# Substitutions in an antibody Fv modelled against a bacterial DUF1905 protein

The binder covers a surface of a bacterial DUF1905 domain-containing protein where short strands meet loops. The strands carry aromatic side chains and a methionine, while the loops supply a proline, a glycine and several polar residues. Every complex described here is modelled, and every binding outcome is a prediction from those models, not a measurement.

Target sequence: VLKMPQVVCSVGEIFPGMHCLWVPDETVNSFGKQKRVIATAAKLQWHCAFNKSKTHGYYIYLNKEKFKELNLKNGSKIKIDFKADTTDLQ

Starting antibody: VH: QVQLQQSDAELVKPGASVKISCKASGYSFSNDANHWVKQKPEQGLEWIGYIVLFYGVIKYNEKFKGKATLTADKSSSTAYMQLNSLTSEDSAVYFCKMRYDEYWGQGTTLTVSS VL: DIVMTQSQKFMSTSLGNRVSVTCKASQNIRNNVAWFQQKPGQSPKTLIYSANKRASGVPDRFTGSGSGTDFTLTINNVQSEDLAEYFCQQSYSLPETFGGGTKLEIK

Predicted starting complex, target first:
């Protein structure tokens, strides 16, 4: 079985007007050096990357479309499945 | 160790455009927000907008939409702000900054005069 | 837009004294406040972020306090190099906005 337990992420803004999901450090650390991931929430799946904020924890960016499709509000919590994204990028 | 080096002072005529640069050294800036701030003598600071190149995010203060255009070039680690249709009200010192509470450029003075 | 009000434009004090610079937000912004110091002819420099956290290299005689709408920058044991203008800024919502500034003079 390859399915991992879902990770609870909080919804926030890395910068005003720029939505993100805050990802627990232990989740990011479990991926080692692999920063590119595929996120799944409800039926939505997308490519993204873990990034470290200088004054906050790790996050992934959410564009306006995903924010709306997932019916999120700042401060909400959402369960996310992450898996490594091994697709080649150029 | 991060340095933000802005382009030199500009003296221009009304109606012209200028493009101010802000070169980052000491890190990759494409994931960070590059902010622009206007300061007129004896007046406060005004936030113009920010750009995050990696995500293609650009946010403007409504007061500066149409006046300012923010761009960036990853290969040179340089952010740019173009100011159009200049008037004397645009005469000011313009600052770039990364992560609005840590790194500031030295400022670029713009003088718009007949 | 969130208005940041610094009601004192000028403050005067003596070396060694304690001075407090205040900033009021027009709505609750939690702890999303930074304080900057700007000396004549220079770029602003960050003193405090997140209302009460000192930026790297800032002496501990600078402290920030407050949350919600009322924020204070306190300078203990004022030194001659503290002659500057001090600004607050909110980063809670767009557009980001600054207070009008408080010029500190030292007698």
């Amino acid at each position: 079985v390859l399915k991992m337990p879902q990770v609870v992420c909080s919804v926030g803004e890395i910068f005003p007007g720029m939505h993100c999901l805050w990802v627990p450090d232990e989740t990011v650390n479990s991926f080692g050096k692999q920063k590119r991931v595929i996120a799944t929430a409800a039926k939505l799946q997308w490519h993204c990357a873990f990034n470290k904020s200088k004054t906050h924890g790790y996050y992934i960016y959410l564009n306006k479309e995903k924010f709306k499709e997932l019916n999120l509000k700042n401060g909400s919590k959402i369960k996310i499945d992450f898996k490594a994204d091994t697709t080649d990028l150029q | 160790q991060v340095q933000l080096q802005q382009s030199d002072a500009e003296l221009v005529k009304p109606g012209a455009s200028v493009k101010i640069s802000c070169k980052a050294s000491g890190y990759s800036f494409s994931n960070d927000a590059n902010h622009w701030v206007k300061q007129k003598p004896e007046q406060g600071l005004e936030w113009i907008g920010y750009i995050v190149l990696f995500y293609g995010v650009i946010k403007y203060n409504e007061k500066f939409k149409g006046k300012a255009t923010l761009t960036a070039d990853k290969s040179s680690s340089t952010a740019y702000m173009q100011l159009n249709s200049l008037t004397s009200e645009d005469s000011a010192v313009y600052f770039c900054k990364m992560r609005y509470d840590e790194y500031w450029g030295q400022g670029t003075t713009l003088t718009v005069s007949s | 837009d969130i208005v940041m009000t610094q009601s004192q434009k000028f403050m005067s004090t003596s070396l060694g004294n304690r001075v407090s610079v205040t900033c009021k937000a027009s709505q609750n912004i939690r702890n999303n406040v930074a304080w900057f110091q700007q000396k004549p002819g220079q770029s602003p420099k960050t003193l405090i972020y997140s209302a009460n956290k000192r930026a790297s290299g800032v002496p501990d005689r600078f402290t920030g306090s407050g949350s919600g709408t009322d924020f204070t920058l306190t300078i203990n044991n004022v030194q001659s190099e503290d002659l500057a203008e001090y600004f607050c800024q909110q980063s809670y919502s767009l557009p980001e906005t600054f207070g009008g500034g408080t010029k500190l003079e030292i007698k």

Residues are numbered sequentially along each chain, not by an antibody convention. Each round is compared with the parent, the best design up to that point.

Round 1. With heavy-chain A33T, K59R, D101G and E102D, predicted binding worsens sharply. In the parent, heavy-chain A33 rests against target F15, K59 hydrogen-bonds to the backbone of target G17, and E102 forms a salt bridge with target K54. Heavy-chain D101 makes no lasting contact. The variant cannot be placed reliably on the target, and with several contacts altered together, no single substitution can be blamed.

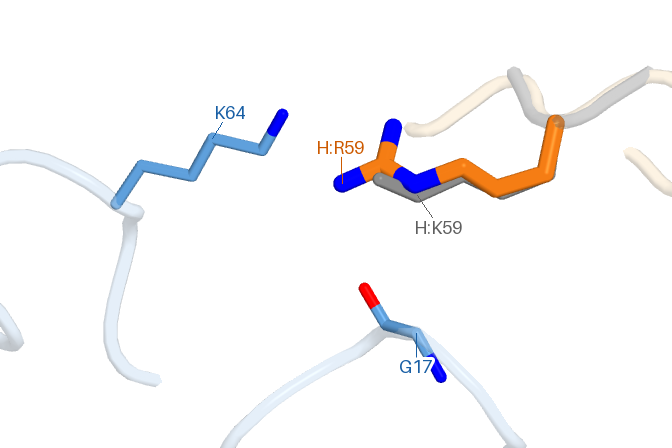
Heavy-chain K59R is overlaid on the parent's pose near target G17 and K64, with the old side chain gray, the new one orange and target residues blue. In every panel, a dashed line is a polar contact in that particular model; a bond that most other predictions lack is treated as absent in the text.

Round 2. Given heavy-chain A33Y and Y103E, the binder is predicted to bind far less readily. Heavy-chain Y103 has no persistent contact to lose, but A33 lies against target F15, where a tyrosine may be too bulky. This remains an inference, since the variant's position on the target is uncertain.

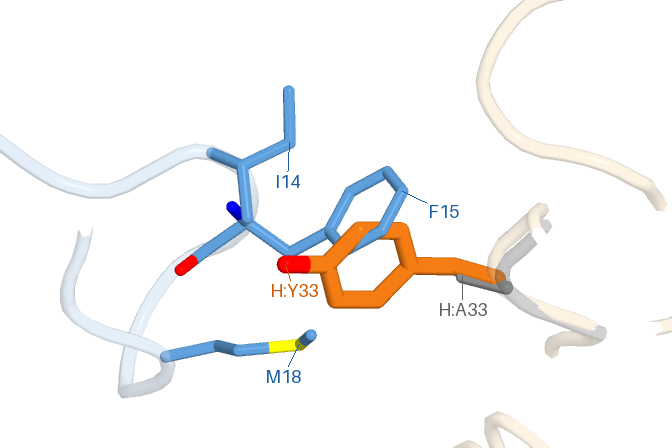
Heavy-chain A33Y is overlaid on the parent's pose beside target I14, F15 and M18.

Round 3. Introduced together, light-chain Y49L and S93K leave predicted affinity about the same. The old residues only graze target T55 and P16, respectively, and neither replacement keeps a regular contact. These peripheral touches appear to contribute little. The parent is retained.

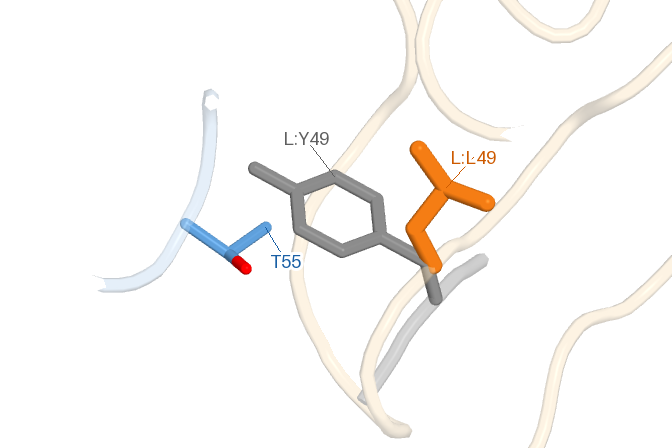
Light-chain Y49L is shown with target T55.

Round 4. The binder bearing heavy-chain Y55F and light-chain A55H is predicted to hold the target better than the parent. Heavy-chain Y55 lies against target M18 and Y61 and hydrogen-bonds to target N51. Phenylalanine gives up that bond but keeps the packing and extends it to target N51 and Y59, suggesting that a plain ring suits this largely hydrophobic patch. Light-chain position 55 makes no sustained contact before or after, though a contribution cannot be excluded. Both substitutions are carried forward.

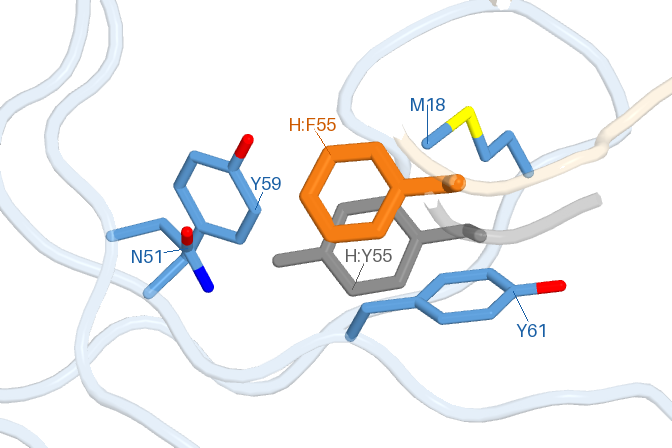
Heavy-chain Y55F is shown among target M18, N51, Y59 and Y61.

Round 5. Under heavy-chain S28D, Y50W and V52G and light-chain S93H, computed affinity falls steeply. In the parent, heavy-chain Y50 meets target F15 and hydrogen-bonds to the backbone of target P16, while heavy-chain V52 touches target F15 and M18. The other two positions make little or no contact. No dependable arrangement emerges for the variant, plausibly because tryptophan cannot reproduce the hydroxyl's geometry and glycine removes the valine's packing.

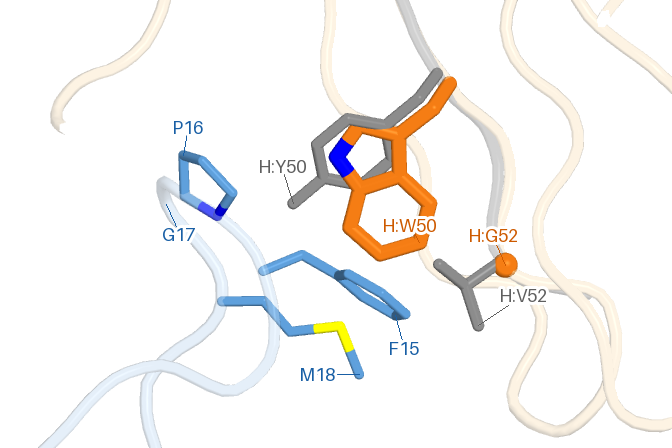
Heavy-chain Y50W and V52G are overlaid on the parent's pose near target F15, P16, G17 and M18.

Round 6. Carrying heavy-chain N31D and F54K, the binder improves in predicted binding. Heavy-chain position 31 only brushes target F15 in both this parent and the variant. Heavy-chain F54 skims target N51, whereas lysine hydrogen-bonds to it. A flexible donor plausibly suits an amide better than a ring does, although the substitutions are not tested separately. This variant becomes the parent.

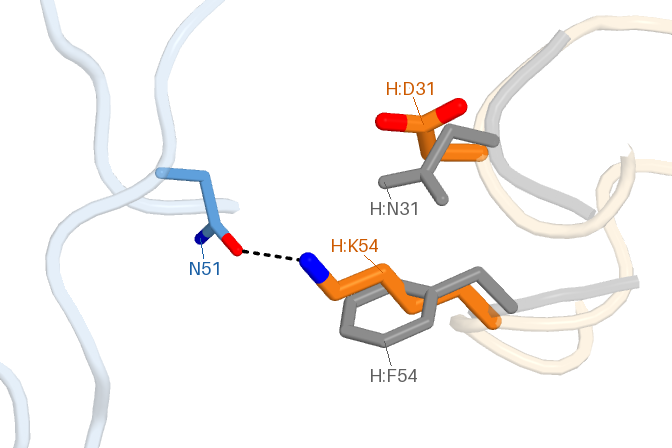
Heavy-chain F54K and N31D are shown with target N51.

Round 7. With heavy-chain F55Y and Y100S, predicted binding worsens. Heavy-chain Y55 regains its hydrogen bond to target N51 but loses the packing against target Y59. Heavy-chain Y100 spans target F15, K54 and T55, while the small serine reaches only K54. Reduced packing at either site could account for the decline.

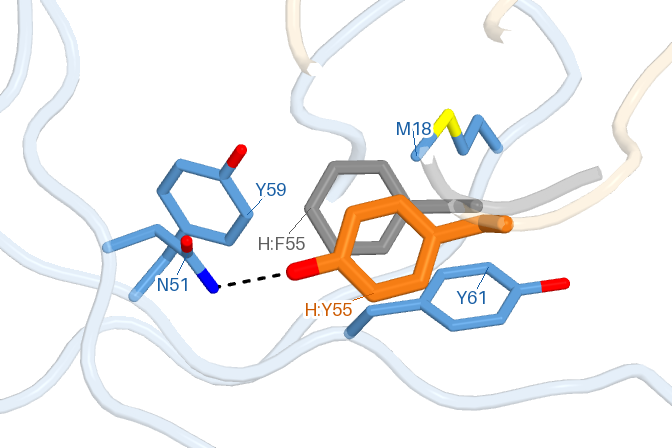
Heavy-chain F55Y is shown among target M18, N51, Y59 and Y61.

Round 8. Given heavy-chain Y27V and Y50M and light-chain S91F and Y92L, the binder is expected to bind less readily. Heavy-chain M50 touches target M18, but the tyrosine's contact with target F15 and its bond to the target P16 backbone are gone. The other changes are marginal: heavy-chain position 27 loses a faint contact with target K54, both light-chain positions still graze target P16, and light-chain L92 also brushes target E13. The loss of the tyrosine is the likeliest cause.

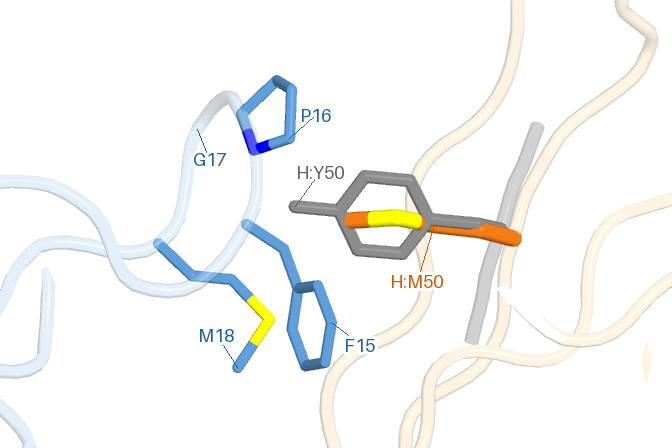
Heavy-chain Y50M is shown with target F15, P16, G17 and M18.

Round 9. Introduced together, heavy-chain Y50A and light-chain Y92S severely compromise predicted affinity. Alanine has neither the ring that meets target F15 nor the hydroxyl that bonds to target P16, whereas light-chain Y92 has only a glancing contact with P16 to lose. The heavy-chain change therefore seems the more damaging, but the modelled complex is too uncertain to show new contacts.

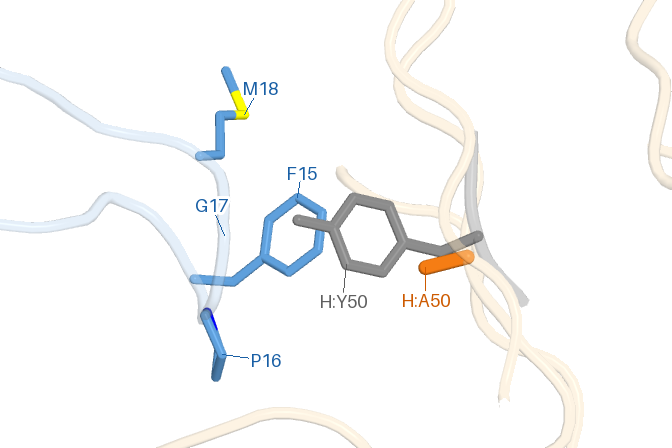
Heavy-chain Y50A is shown near target F15, P16, G17 and M18.

Round 10. The binder bearing heavy-chain Y100W and D101S and light-chain S91G and S93K is predicted to hold the target better than the parent. Heavy-chain W100 keeps the contacts with target F15 and K54, gives up T55, and reaches I14 and S53. Its larger ring may cover this junction of strand and loop more fully. The gain comes even though heavy-chain S101 loses the salt bridge that D101 makes to target K54 in this parent, and heavy-chain K59 now lies near the like charge of target K64. Both light-chain positions still only skim target P16. All four substitutions are kept, and they share the credit.

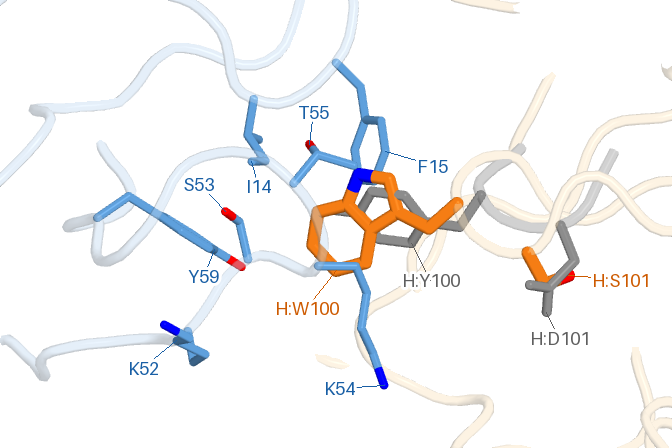
Heavy-chain Y100W and D101S are shown with target I14, F15, K52, S53, K54, T55 and Y59.

Round 11. Under heavy-chain Y50L and K59S and light-chain G91S and E96W, computed affinity drops greatly. In the parent, heavy-chain Y50 and K59 hydrogen-bond to the backbone of target P16 and G17, while the two light-chain residues merely graze P16. Leucine cannot make the first bond, and serine is probably too short for the second. That may explain why no convincing complex is found, though the bulky light-chain tryptophan could also interfere.

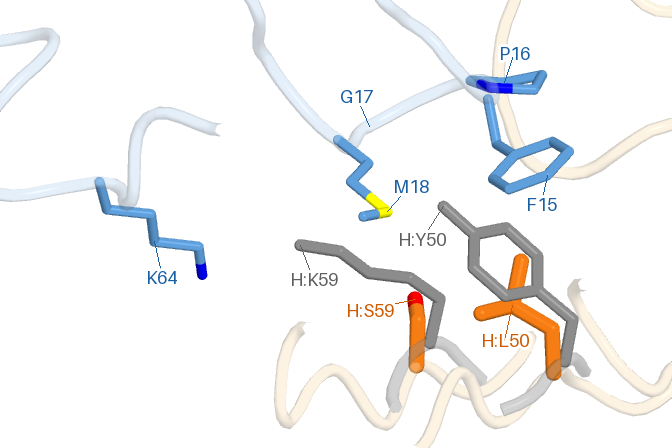
Heavy-chain Y50L and K59S are overlaid on the parent's pose near target F15, P16, G17, M18 and K64.

Round 12. Carrying heavy-chain F55Y and light-chain G91L, the binder is impaired in predicted binding. Heavy-chain Y55 stays against target M18 and Y61 but trades packing on target N51 and Y59 for hydrogen bonds to them. Light-chain position 91 still brushes target P16, and heavy-chain K59 is no longer close to target K64. These contacts do not by themselves explain a decline, but the result agrees with rounds 4 and 7 in pointing to phenylalanine.

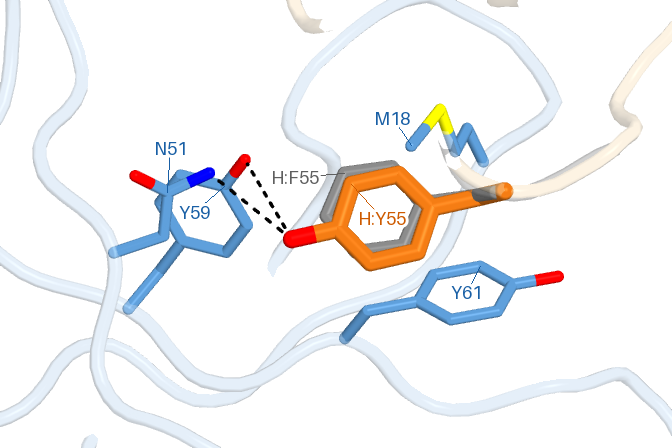
Heavy-chain F55Y is shown beside target M18, N51, Y59 and Y61.

Round 13. With heavy-chain A33G and Y50F, predicted binding worsens sharply. Heavy-chain G33 hardly reaches target F15. Heavy-chain F50 loses both F15 and the hydrogen bond to target P16, touching target M18 instead. Both substitutions thus loosen the enclosure around target F15, which may explain the size of the loss.

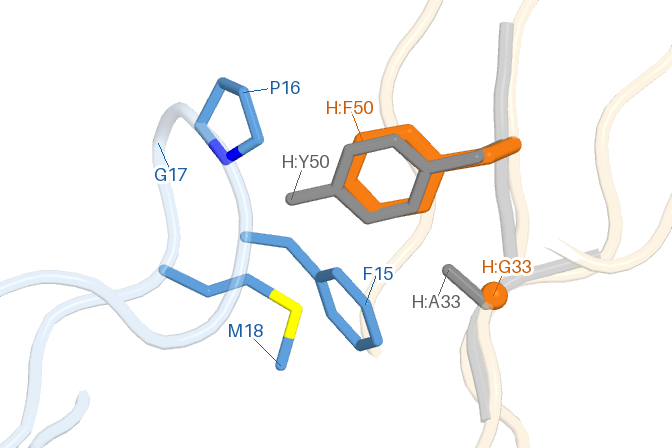
Heavy-chain Y50F and A33G are shown with target F15, P16, G17 and M18.

Round 14. Given heavy-chain Y50F and light-chain Y92S, the binder is predicted to bind less readily. Heavy-chain F50 now contacts both target F15 and M18 but cannot bond to the target P16 backbone. Light-chain S92 still grazes target P16 and also brushes target E13. The missing hydroxyl is the probable cost, and the milder decline than in round 13 suggests that heavy-chain A33 also matters.

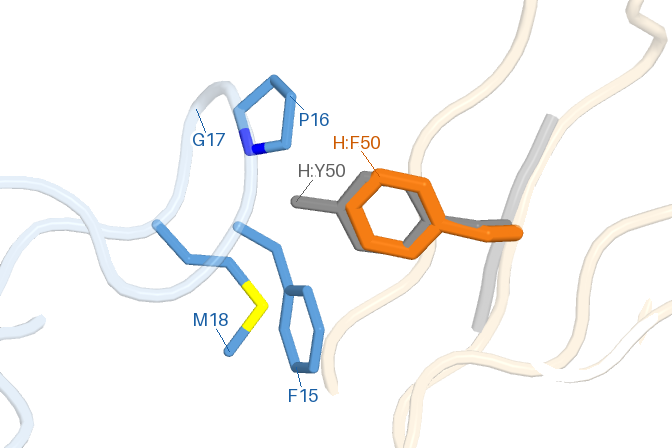
Heavy-chain Y50F is shown with target F15, P16, G17 and M18.

Round 15. Introduced together, heavy-chain K59G and light-chain K93R compromise predicted affinity. Glycine removes the heavy-chain lysine's packing and backbone hydrogen bond at target G17, along with its unfavorable proximity to target K64. Light-chain position 93 skims target P16 either way. The contact with G17 appears to be worth more than relief from the repulsion.

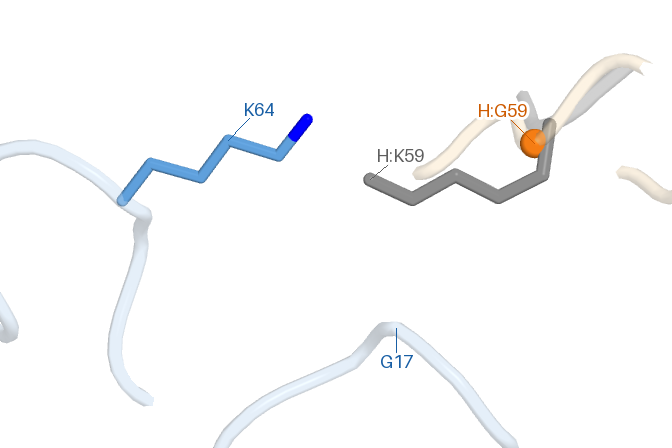
Heavy-chain K59G is shown with target G17 and K64.

The best design is the variant from round 10, which has a confidently modelled interface and is predicted to bind far better than the starting antibody. It carries heavy-chain N31D, F54K, Y55F, Y100W and D101S and light-chain A55H, S91G and S93K.

Final antibody: VH: QVQLQQSDAELVKPGASVKISCKASGYSFSDDANHWVKQKPEQGLEWIGYIVLKFGVIKYNEKFKGKATLTADKSSSTAYMQLNSLTSEDSAVYFCKMRWSEYWGQGTTLTVSS VL: DIVMTQSQKFMSTSLGNRVSVTCKASQNIRNNVAWFQQKPGQSPKTLIYSANKRHSGVPDRFTGSGSGTDFTLTINNVQSEDLAEYFCQQGYKLPETFGGGTKLEIK

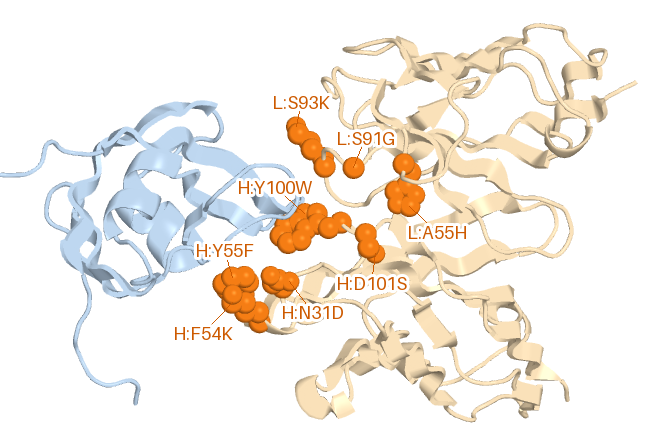
The final complex is shown with the target pale blue, the binder pale orange and the side chains that differ from the start as orange spheres.

For this target, the predictions favor an interface carried mainly by the heavy chain, although every preference is inferred from substitutions made in groups. Target F15 is enclosed by heavy-chain A33, Y50, V52, R99 and W100. This arrangement calls for a small side chain at 33, a compact hydrophobic one at 52 and a large aromatic at 100. Heavy-chain position 50 favors tyrosine, whose ring meets target F15 while its hydroxyl is suited to bond with the target P16 backbone. The patch around target M18, Y59 and Y61 suits the nonpolar heavy-chain F55 and V57. Long hydrogen-bond donors at heavy-chain 54 and 59 serve target N51 and the G17 backbone, and light-chain L94 rests against target P16.

The predictions argue against replacing heavy-chain Y50 or K59, enlarging or removing the side chain of A33, restoring the hydroxyl at 55, or putting a small residue at 100. A salt bridge to target K54 appears dispensable, as the final design has none.